Student: How does an antibody grip a surface of beta strands where exposed aromatic rings lie among lysines, arginines and acids? It has to cover the rings while accommodating charges of both signs. That is the problem posed by this YwqK family antitoxin from a Streptomyces toxin-antitoxin system.

The target: MKTRIEEDDCDFGDDMLVYHNGEPLTGEVVTRDAEGRMISLVHYVGGITSGPQTHWYADGSKKTEGTVMRGEAVGEWRSWHANGQLSEYTLFSQHGEYMRRQRWDKDGNLTVDKSYTA

The starting antibody Fv: VH: QVQLVQSGAEVRKPGASVTVSCKTSGYTFEDHDLVWVRQAPGQGLEWMGVISLGMHIPYFAQKFKGRVTLTRDTSTSTVFMELSSLRSDDTAIYYCARVSYIAVGGFDYDVFDFWGQGTLVTVSS VL: DIVMTQSPLSLPVTPGEAASISCRSSQSLVNKFGDDDLDWYLQKPGQSPQLLIYLVSKRFTGVPHRFSGSGSGTEFTLKISRVEAEDVGVYYCMQNHKLPTFGQGTKVEIK

Predicted starting complex, target first:
């Protein structure tokens, strides 16, 4: 059983770690909007973001998803416009370095395409 | 009337940490990324990193990884930059700037169109 | 990282005369859409940087026409056709082709 912790119950320490009940947080942190709908789920290990992240629009559709390893984005990150069209794709190396970044408008036209590896 | 207002000047000793805030107004907070740029006395501009508010993740230039934390408070439209393990060569003016995309003939180009007033951080014994 | 090199680093000018600032990048700034990812910023004394020119030659909103930019690939130039007192400050080129980097700056001042 995974332990989910509400963001409002977390403390941000001066040492750049997130705490829950005085301990560096390990678990899933939920953020909700004013109507109680889950809009964010972020995994932490030892007070540092690590593992999957998912963010949603109020209607439950995905807004952003990706993975963090020890505080750094890794692998594929995707974001969507509210209408469901892919809005951003960013590829990070296993060491958290930008490799590629792409953006699309709400009609699905590619408007940004940057490669950091060539 | 886009505006970025930064916190006031700070003095710290080596080894301490400092947090600089950047409060935004005049636009929808999550629609624009924010970058951080610093300027040591008598020196040029140095890009430090970006917080992607749409993707909910910060990225730092390699020389700052491990010492810089960028966080946000959406309820106050504010981004925070914390620099830890301060050294005397961290003495600089720290700027936040808004990233905007300009449509250019079938693509979008990002620029830093609005800047905060700067925050002087002095690190001395 | 892409290294940006400006010259001259100091440029004293007489009001009403032209000024020219060079910027060289360590690699091509041409993007996949055929433009060069090179911008110019001005930092007036005691102020934050402000955007002047983006994509080599495009003036940002409110920038006077006496400012013009040119160049391609790895070599770029900012020109001020008739320097005015309000143009005093440090001019930076910046590449936005990869992770941003700035040139060293060119200090323009009235002699």
């Amino acid at each position: 059983m995974k332990t989910r912790i509400e963001e409002d119950d977390c403390d941000f320490g001066d040492d750049m770690l997130v705490y829950h009940n005085g301990e560096p947080l390990t678990g899933e942190v939920v953020t909700r909007d004013a109507e109680g709908r889950m809009i964010s789920l972020v995994h932490y290990v030892g007070g540092i973001t690590s593992g999957p992240q998912t963010h949603w629009y109020a209607d439950g559709s995905k807004k952003t998803e990706g993975t963090v390893m020890r505080g750094e984005a890794v692998g594929e990150w995707r974001s969507w416009h509210a209408n469901g069209q892919l809005s951003e794709y960013t590829l990070f190396s296993q060491h958290g370095e930008y490799m590629r970044r792409q953006r699309w408008d709400k009609d699905g036209n590619l408007t940004v395409d940057k490669s950091y590896t060539a | 009337q886009v505006q970025l207002v930064q916190s006031g000047a700070e003095v710290r000793k080596p080894g301490a940490s400092v947090t600089v805030s950047c409060k935004t107004s005049g636009y929808t907070f999550e629609d624009h990324d924010l970058v951080w740029v610093r300027q040591a006395p008598g020196q040029g501009l140095e890009w430090m990193g970006v917080i992607s508010l749409g993707m909910h993740i910060p990225y730092f230039a390699q020389k700052f990884k491990g010492r810089v934390t960028l966080t946000r408070d959406t309820s106050t439209s504010t981004v925070f930059m914390e620099l830890s393990s301060l050294r005397s060569d961290d003495t600089a003016i720290y700027y936040c700037a808004r990233v905007s995309y300009i449509a250019v003939g079938g693509f979008d180009y990002d620029v830093f169109d609005f800047w905060g007033q700067g925050t002087l951080v002095t690190v001395s014994s | 990282d892409i290294v940006m090199t400006q010259s001259p680093l100091s440029l004293p000018v007489t009001p009403g005369e032209a000024a020219s600032i060079s910027c060289r990048s360590s690699q091509s700034l041409v993007n996949k859409f055929g433009d060069d990812d090179l911008d110019w910023y001005l930092q007036k004394p005691g102020q934050s940087p402000q955007l002047l020119i983006y994509l080599v030659s495009k003036r940002f909103t409110g920038v006077p026409h006496r400012f013009s930019g040119s160049g391609s690939g790895t070599e770029f130039t900012l020109k001020i056709s008739r320097v005015e007192a309000e143009d005093v400050g440090v001019y930076y080129c910046m590449q936005n082709h990869k992770l941003p980097t700035f040139g060293q700056g060119t200090k323009v001042e009235i002699k």

Tutor: All the binding effects we discuss, like the structures, are predicted by a model and not measured in a laboratory. Numbering is sequential along each chain, not by an antibody scheme.

Student: What happens with light-chain N96→E and K98→I, in CDR-L3?

Tutor: N96 hydrogen-bonds to target K114 through both backbone and side chain, while K98 bonds to the backbone of target S115 and lies against Y116. Predicted affinity falls. The backbone bond to K114 and the Y116 contact survive, but both side-chain bonds disappear. That may explain the loss, though neither mutation can be blamed alone.

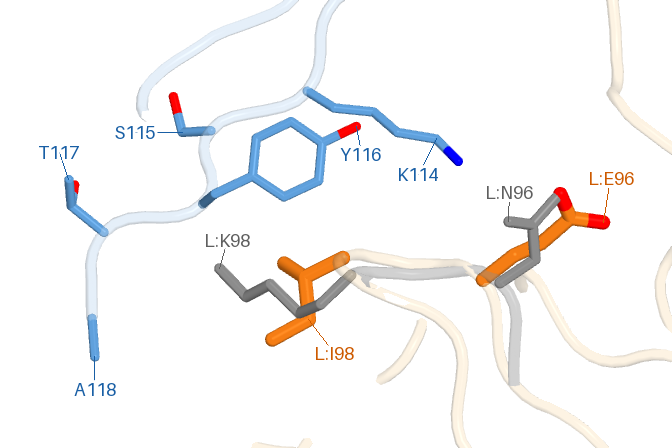
Light-chain N96→E and K98→I near target K114, S115 and Y116, with old side chains gray, new ones orange and target residues blue. In every panel, a dashed line is a polar contact in that particular model; the discussion ignores those that don't recur across predictions.

Student: And light-chain N96→R alone?

Tutor: The same asparagine beside target K114 is replaced, and the calculation disfavors the variant. Arginine keeps only the backbone bond and brings its positive charge near the lysine, so repulsion is a likely cause.

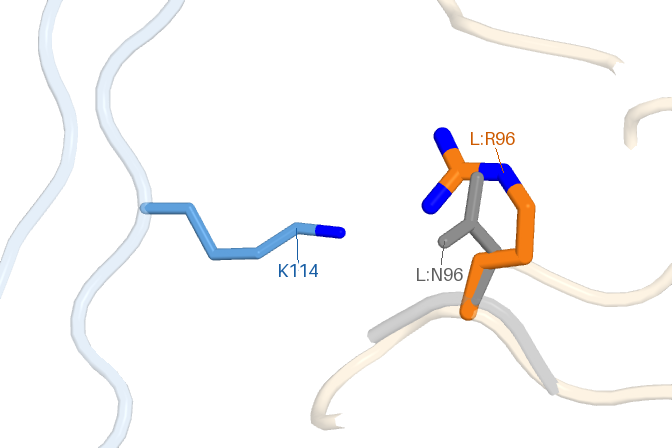
Light-chain N96→R beside target K114.

Student: Suppose light-chain N96→R comes with heavy-chain G106→N, in CDR-H3?

Tutor: The glycine only grazes target L110, and N96 has its bonds to K114. The modelled interaction gets weaker. The new asparagine merely brushes target L110 and T111, while the arginine sits near both R101 and K114, again suggesting repulsion.

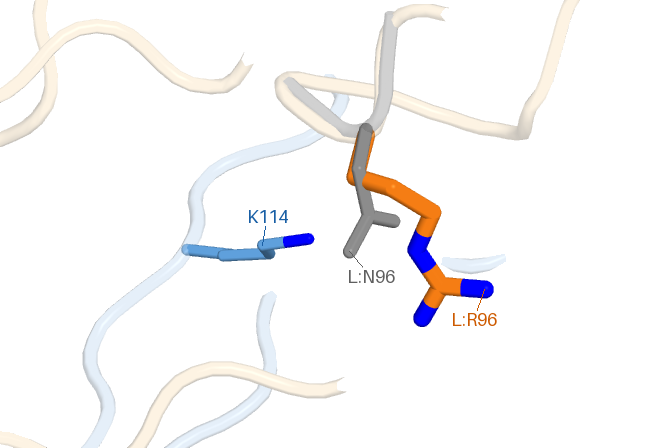
Light-chain N96→R, one of the paired mutations, with target K114.

Student: What about heavy-chain G54→S in CDR-H2 with light-chain K32→S in CDR-L1?

Tutor: The G54 backbone bonds to target T64. K32 forms a salt bridge with target D113 but also lies near the positive R100. This pair is predicted to be neutral. The T64 bond and the salt bridge go, but light-chain S32 bonds to the D113 backbone, and its neighbor F33 settles against D113. Those gains, with less repulsion, may offset the losses.

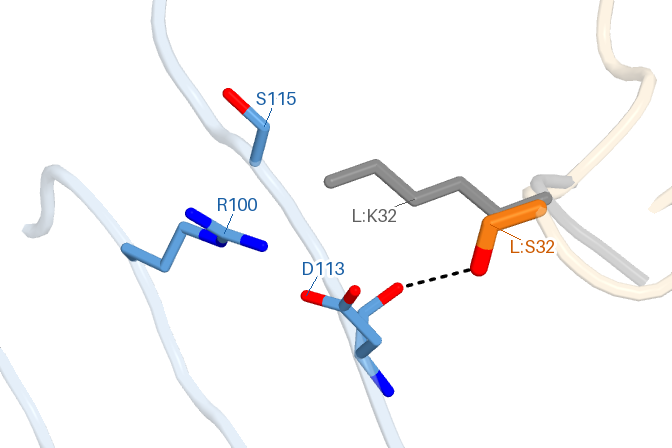
Light-chain K32→S among target R100, D113 and S115.

Student: How do heavy-chain S52→I and light-chain F33→I fare, in those same loops?

Tutor: Both old contacts are glancing, S52 with target E88 and F33 with T111 and D113. Predicted affinity decreases. Heavy-chain I52 rests on target R101, but light-chain I33 finds no lasting partner. CDR-H3 gains contacts with target R103 and L110 while losing V112 packing and a T111 hydrogen bond, so the cause is hard to assign.

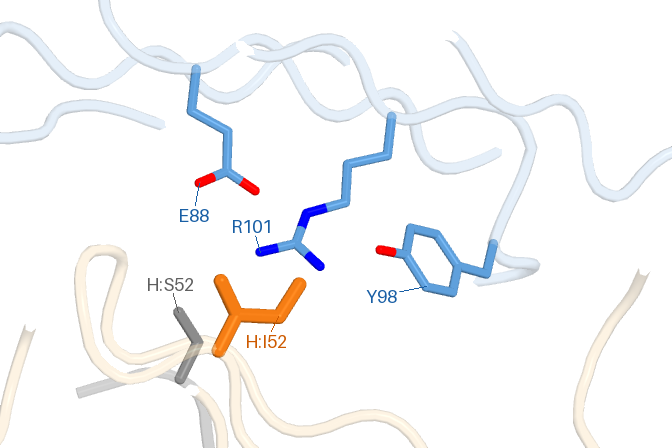
Heavy-chain S52→I near target E88, Y98 and R101.

Student: What of heavy-chain G54→R with D110→E, in CDR-H2 and CDR-H3?

Tutor: We are still on the starting sequence, where G54 bonds to target T64 and D110 scarcely reaches K114. Predicted affinity rises, and this becomes the working design. R54 retains the backbone bond, and E110 forms a salt bridge with target R101. Glutamate's extra methylene plausibly supplies the reach, although the arginine may contribute too.

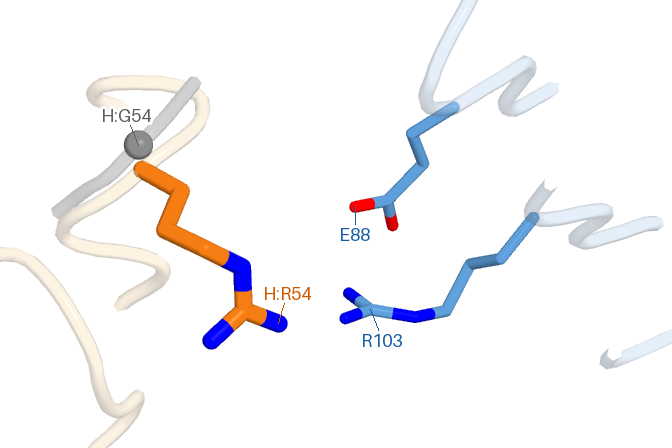
Heavy-chain G54→R with target E88 and R103.

Student: And heavy-chain F107→Y with D108→E, both in CDR-H3?

Tutor: F107 skims target T111. D108 lies against that threonine, pairing backbone to backbone and adding a side-chain hydrogen bond. Predicted affinity is essentially unchanged, so neither mutation is kept. Tyrosine makes fuller contact with T111, while glutamate loses the side-chain bond, perhaps an even trade.

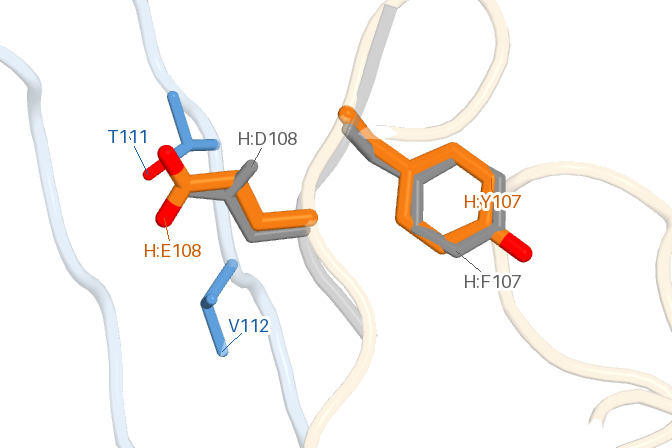
Heavy-chain F107→Y and D108→E beside target T111 and V112.

Student: What does heavy-chain D108→Y do alongside light-chain K32→Q?

Tutor: D108 holds target T111, and K32 pairs with D113. The variant is predicted to be strongly deleterious. Tyrosine keeps the backbone pairing but not the side-chain bond, and glutamine swaps the salt bridge for a bond to the D113 backbone. Heavy-chain Y101 also loses its hold on target R101 and V112. Earlier variants tolerate changes at both positions, so the bulky ring may be disturbing CDR-H3, but its effect is not isolated.

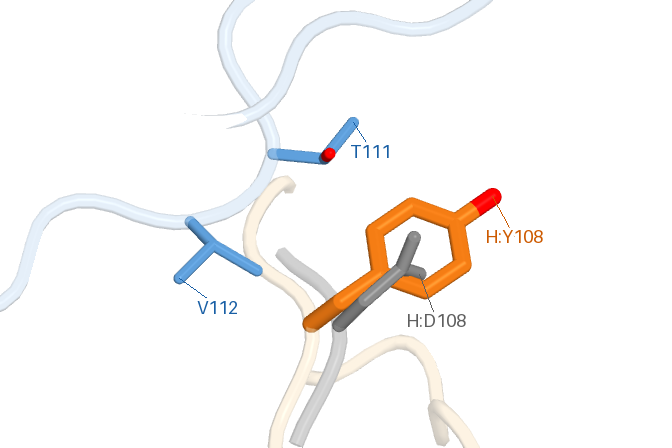
Heavy-chain D108→Y next to target T111 and V112.

Student: How about heavy-chain F107→M with light-chain N96→G?

Tutor: F107 has its faint contact with target T111, and N96 its bonds to K114. The calculation shows no clear preference, and the working design stands. Methionine nestles against T111, and glycine preserves the backbone bond to K114. The asparagine side chain thus looks dispensable, unless methionine compensates for it.

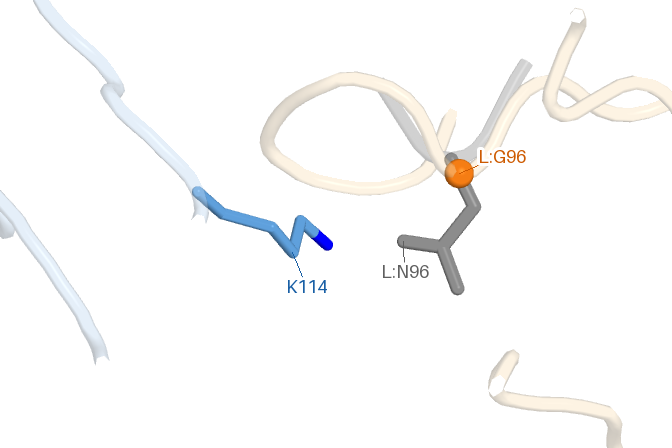
Light-chain N96→G beside target K114.

Student: What follows from heavy-chain I57→V, in CDR-H2?

Tutor: Isoleucine covers a hydrophobic patch formed by target A73, W77 and F92. The mutation is predicted to be neutral and is not adopted. Valine no longer reaches F92, but heavy-chain M55 picks up target T90. The remaining nonpolar contact apparently suffices.

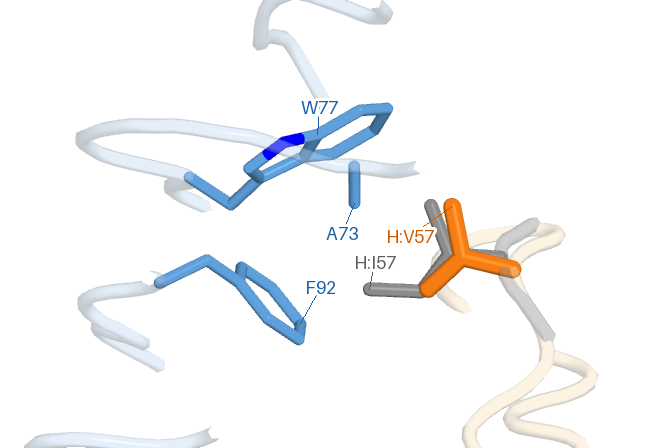
Heavy-chain I57→V with target A73, W77 and F92.

Student: And heavy-chain H32→Y, in CDR-H1, together with heavy-chain S52→R?

Tutor: Neither old residue consistently touches the target in the working design. The modelled interaction gets stronger, and both mutations are carried forward. Y32 still has no stable contact, whereas R52 hydrogen-bonds to target Y98 and lies against R101 despite their like charges. Heavy-chain Y59 and K65 gain polar contacts with target E97. Arginines can stack their flat ends, so R52 is a plausible contributor, though an indirect effect of Y32 remains possible.

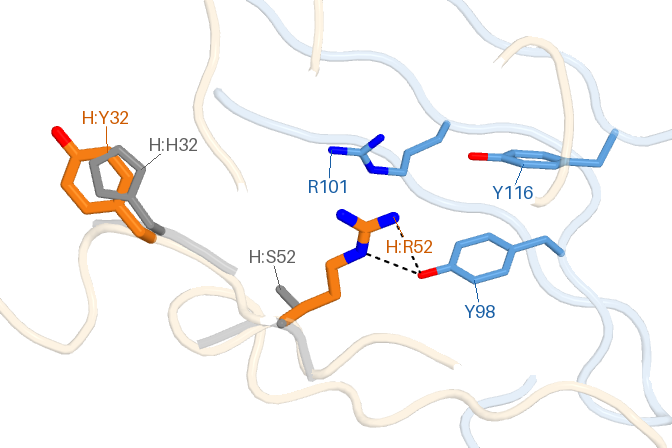
Heavy-chain S52→R and H32→Y, with target Y98, R101 and Y116.

Student: What happens with heavy-chain Y59→D and Y101→Q?

Tutor: Y59, in CDR-H2, lies across target E97 and Y98 and bonds to E97. Y101, in CDR-H3, bonds to target R101 and leans on R103 and V112. The calculation disfavors the pair, so the tyrosines stay. D59 contacts and bonds to Y98, and Q101 bonds to R103, but much of the packing goes. Heavy-chain E30 and R54 lose polar contacts as well. Smaller polar groups probably cannot replace the rings' broad surfaces.

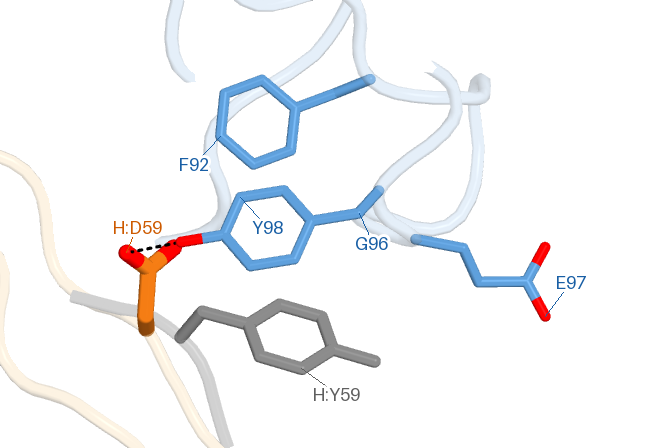
Heavy-chain Y59→D near target F92, E97 and Y98.

Student: What about heavy-chain V50→I, in CDR-H2?

Tutor: Valine sits at the very edge of target Y98. Predicted affinity holds roughly steady, and valine is retained. Isoleucine touches Y98 just as lightly, so its added carbon seems to bury little.

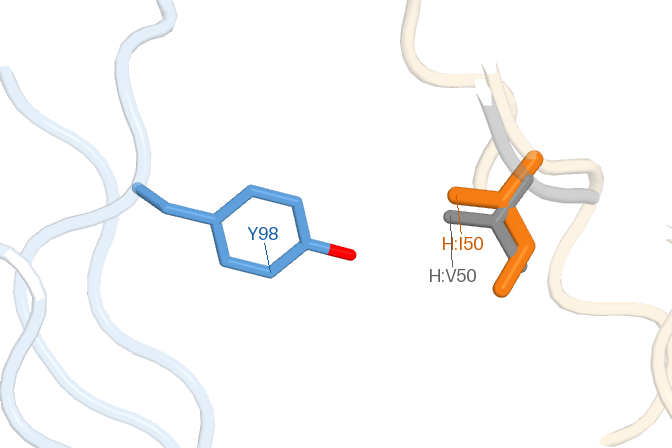
Heavy-chain V50→I beside target Y98.

Student: And heavy-chain P58→T, in the same loop?

Tutor: Proline has no persistent target contact. The mutation is predicted to be beneficial and joins the working design. Threonine has no such contact either, but heavy-chain Y59 now meets target F92, and light-chain L99 regains a contact with Y98, while heavy-chain K65 loses its salt bridge to E72. Removing proline's backbone constraint may let the loop settle differently, but direct contacts do not explain the gain.

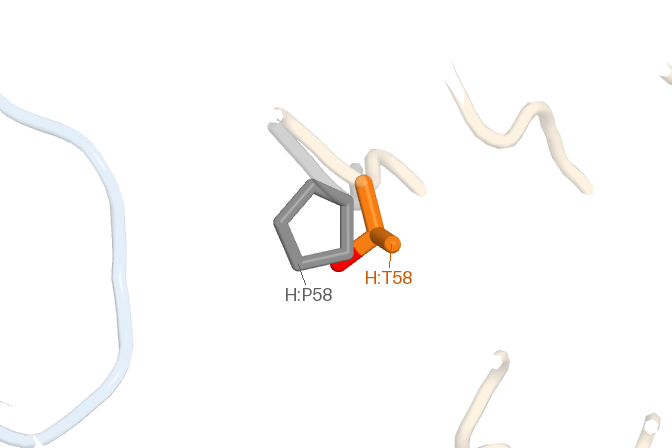
Heavy-chain P58→T, with no target residue near enough to show.

Student: Which design comes out best overall?

Tutor: The one carrying heavy-chain H32→Y, S52→R, G54→R, P58→T and D110→E, with the light chain unchanged. The calculation favors it over the start by a large margin, and its interface is predicted with confidence.

Its sequence: VH: QVQLVQSGAEVRKPGASVTVSCKTSGYTFEDYDLVWVRQAPGQGLEWMGVIRLRMHITYFAQKFKGRVTLTRDTSTSTVFMELSSLRSDDTAIYYCARVSYIAVGGFDYEVFDFWGQGTLVTVSS VL: DIVMTQSPLSLPVTPGEAASISCRSSQSLVNKFGDDDLDWYLQKPGQSPQLLIYLVSKRFTGVPHRFSGSGSGTEFTLKISRVEAEDVGVYYCMQNHKLPTFGQGTKVEIK

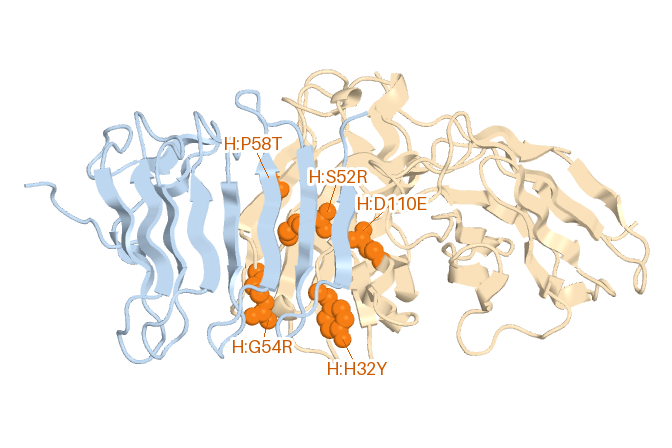
The whole final complex, with the target pale blue, the binder pale orange and side chains that differ from the start as orange spheres.

Student: So what does this target want from a binder?

Tutor: The predictions favor hydrophobic cover for its rings: heavy-chain M55, I57 and Y59 over target W77, F92 and Y98, and light-chain L99 against Y98 and Y116. Around target R101, they favor heavy-chain tyrosine at 101, glutamate at 110 and arginine at 52, though each is judged only in a paired change. The favored design also has arginine at heavy-chain 54, bonding to target Y57 and T64, and threonine in place of proline at 58.

Along target T111 to S115, the predictions favor polar partners: heavy-chain D108 and light-chain K32, N96 and K98. Some variants tolerate glutamate at the first, serine at the second or glycine at the third. They argue against arginine at light-chain 96, an acid there combined with isoleucine at 98, and trading both heavy-chain Y59 and Y101 for smaller polar residues. Most strongly, they disfavor a bulky ring at heavy-chain 108 combined with glutamine at light-chain 32.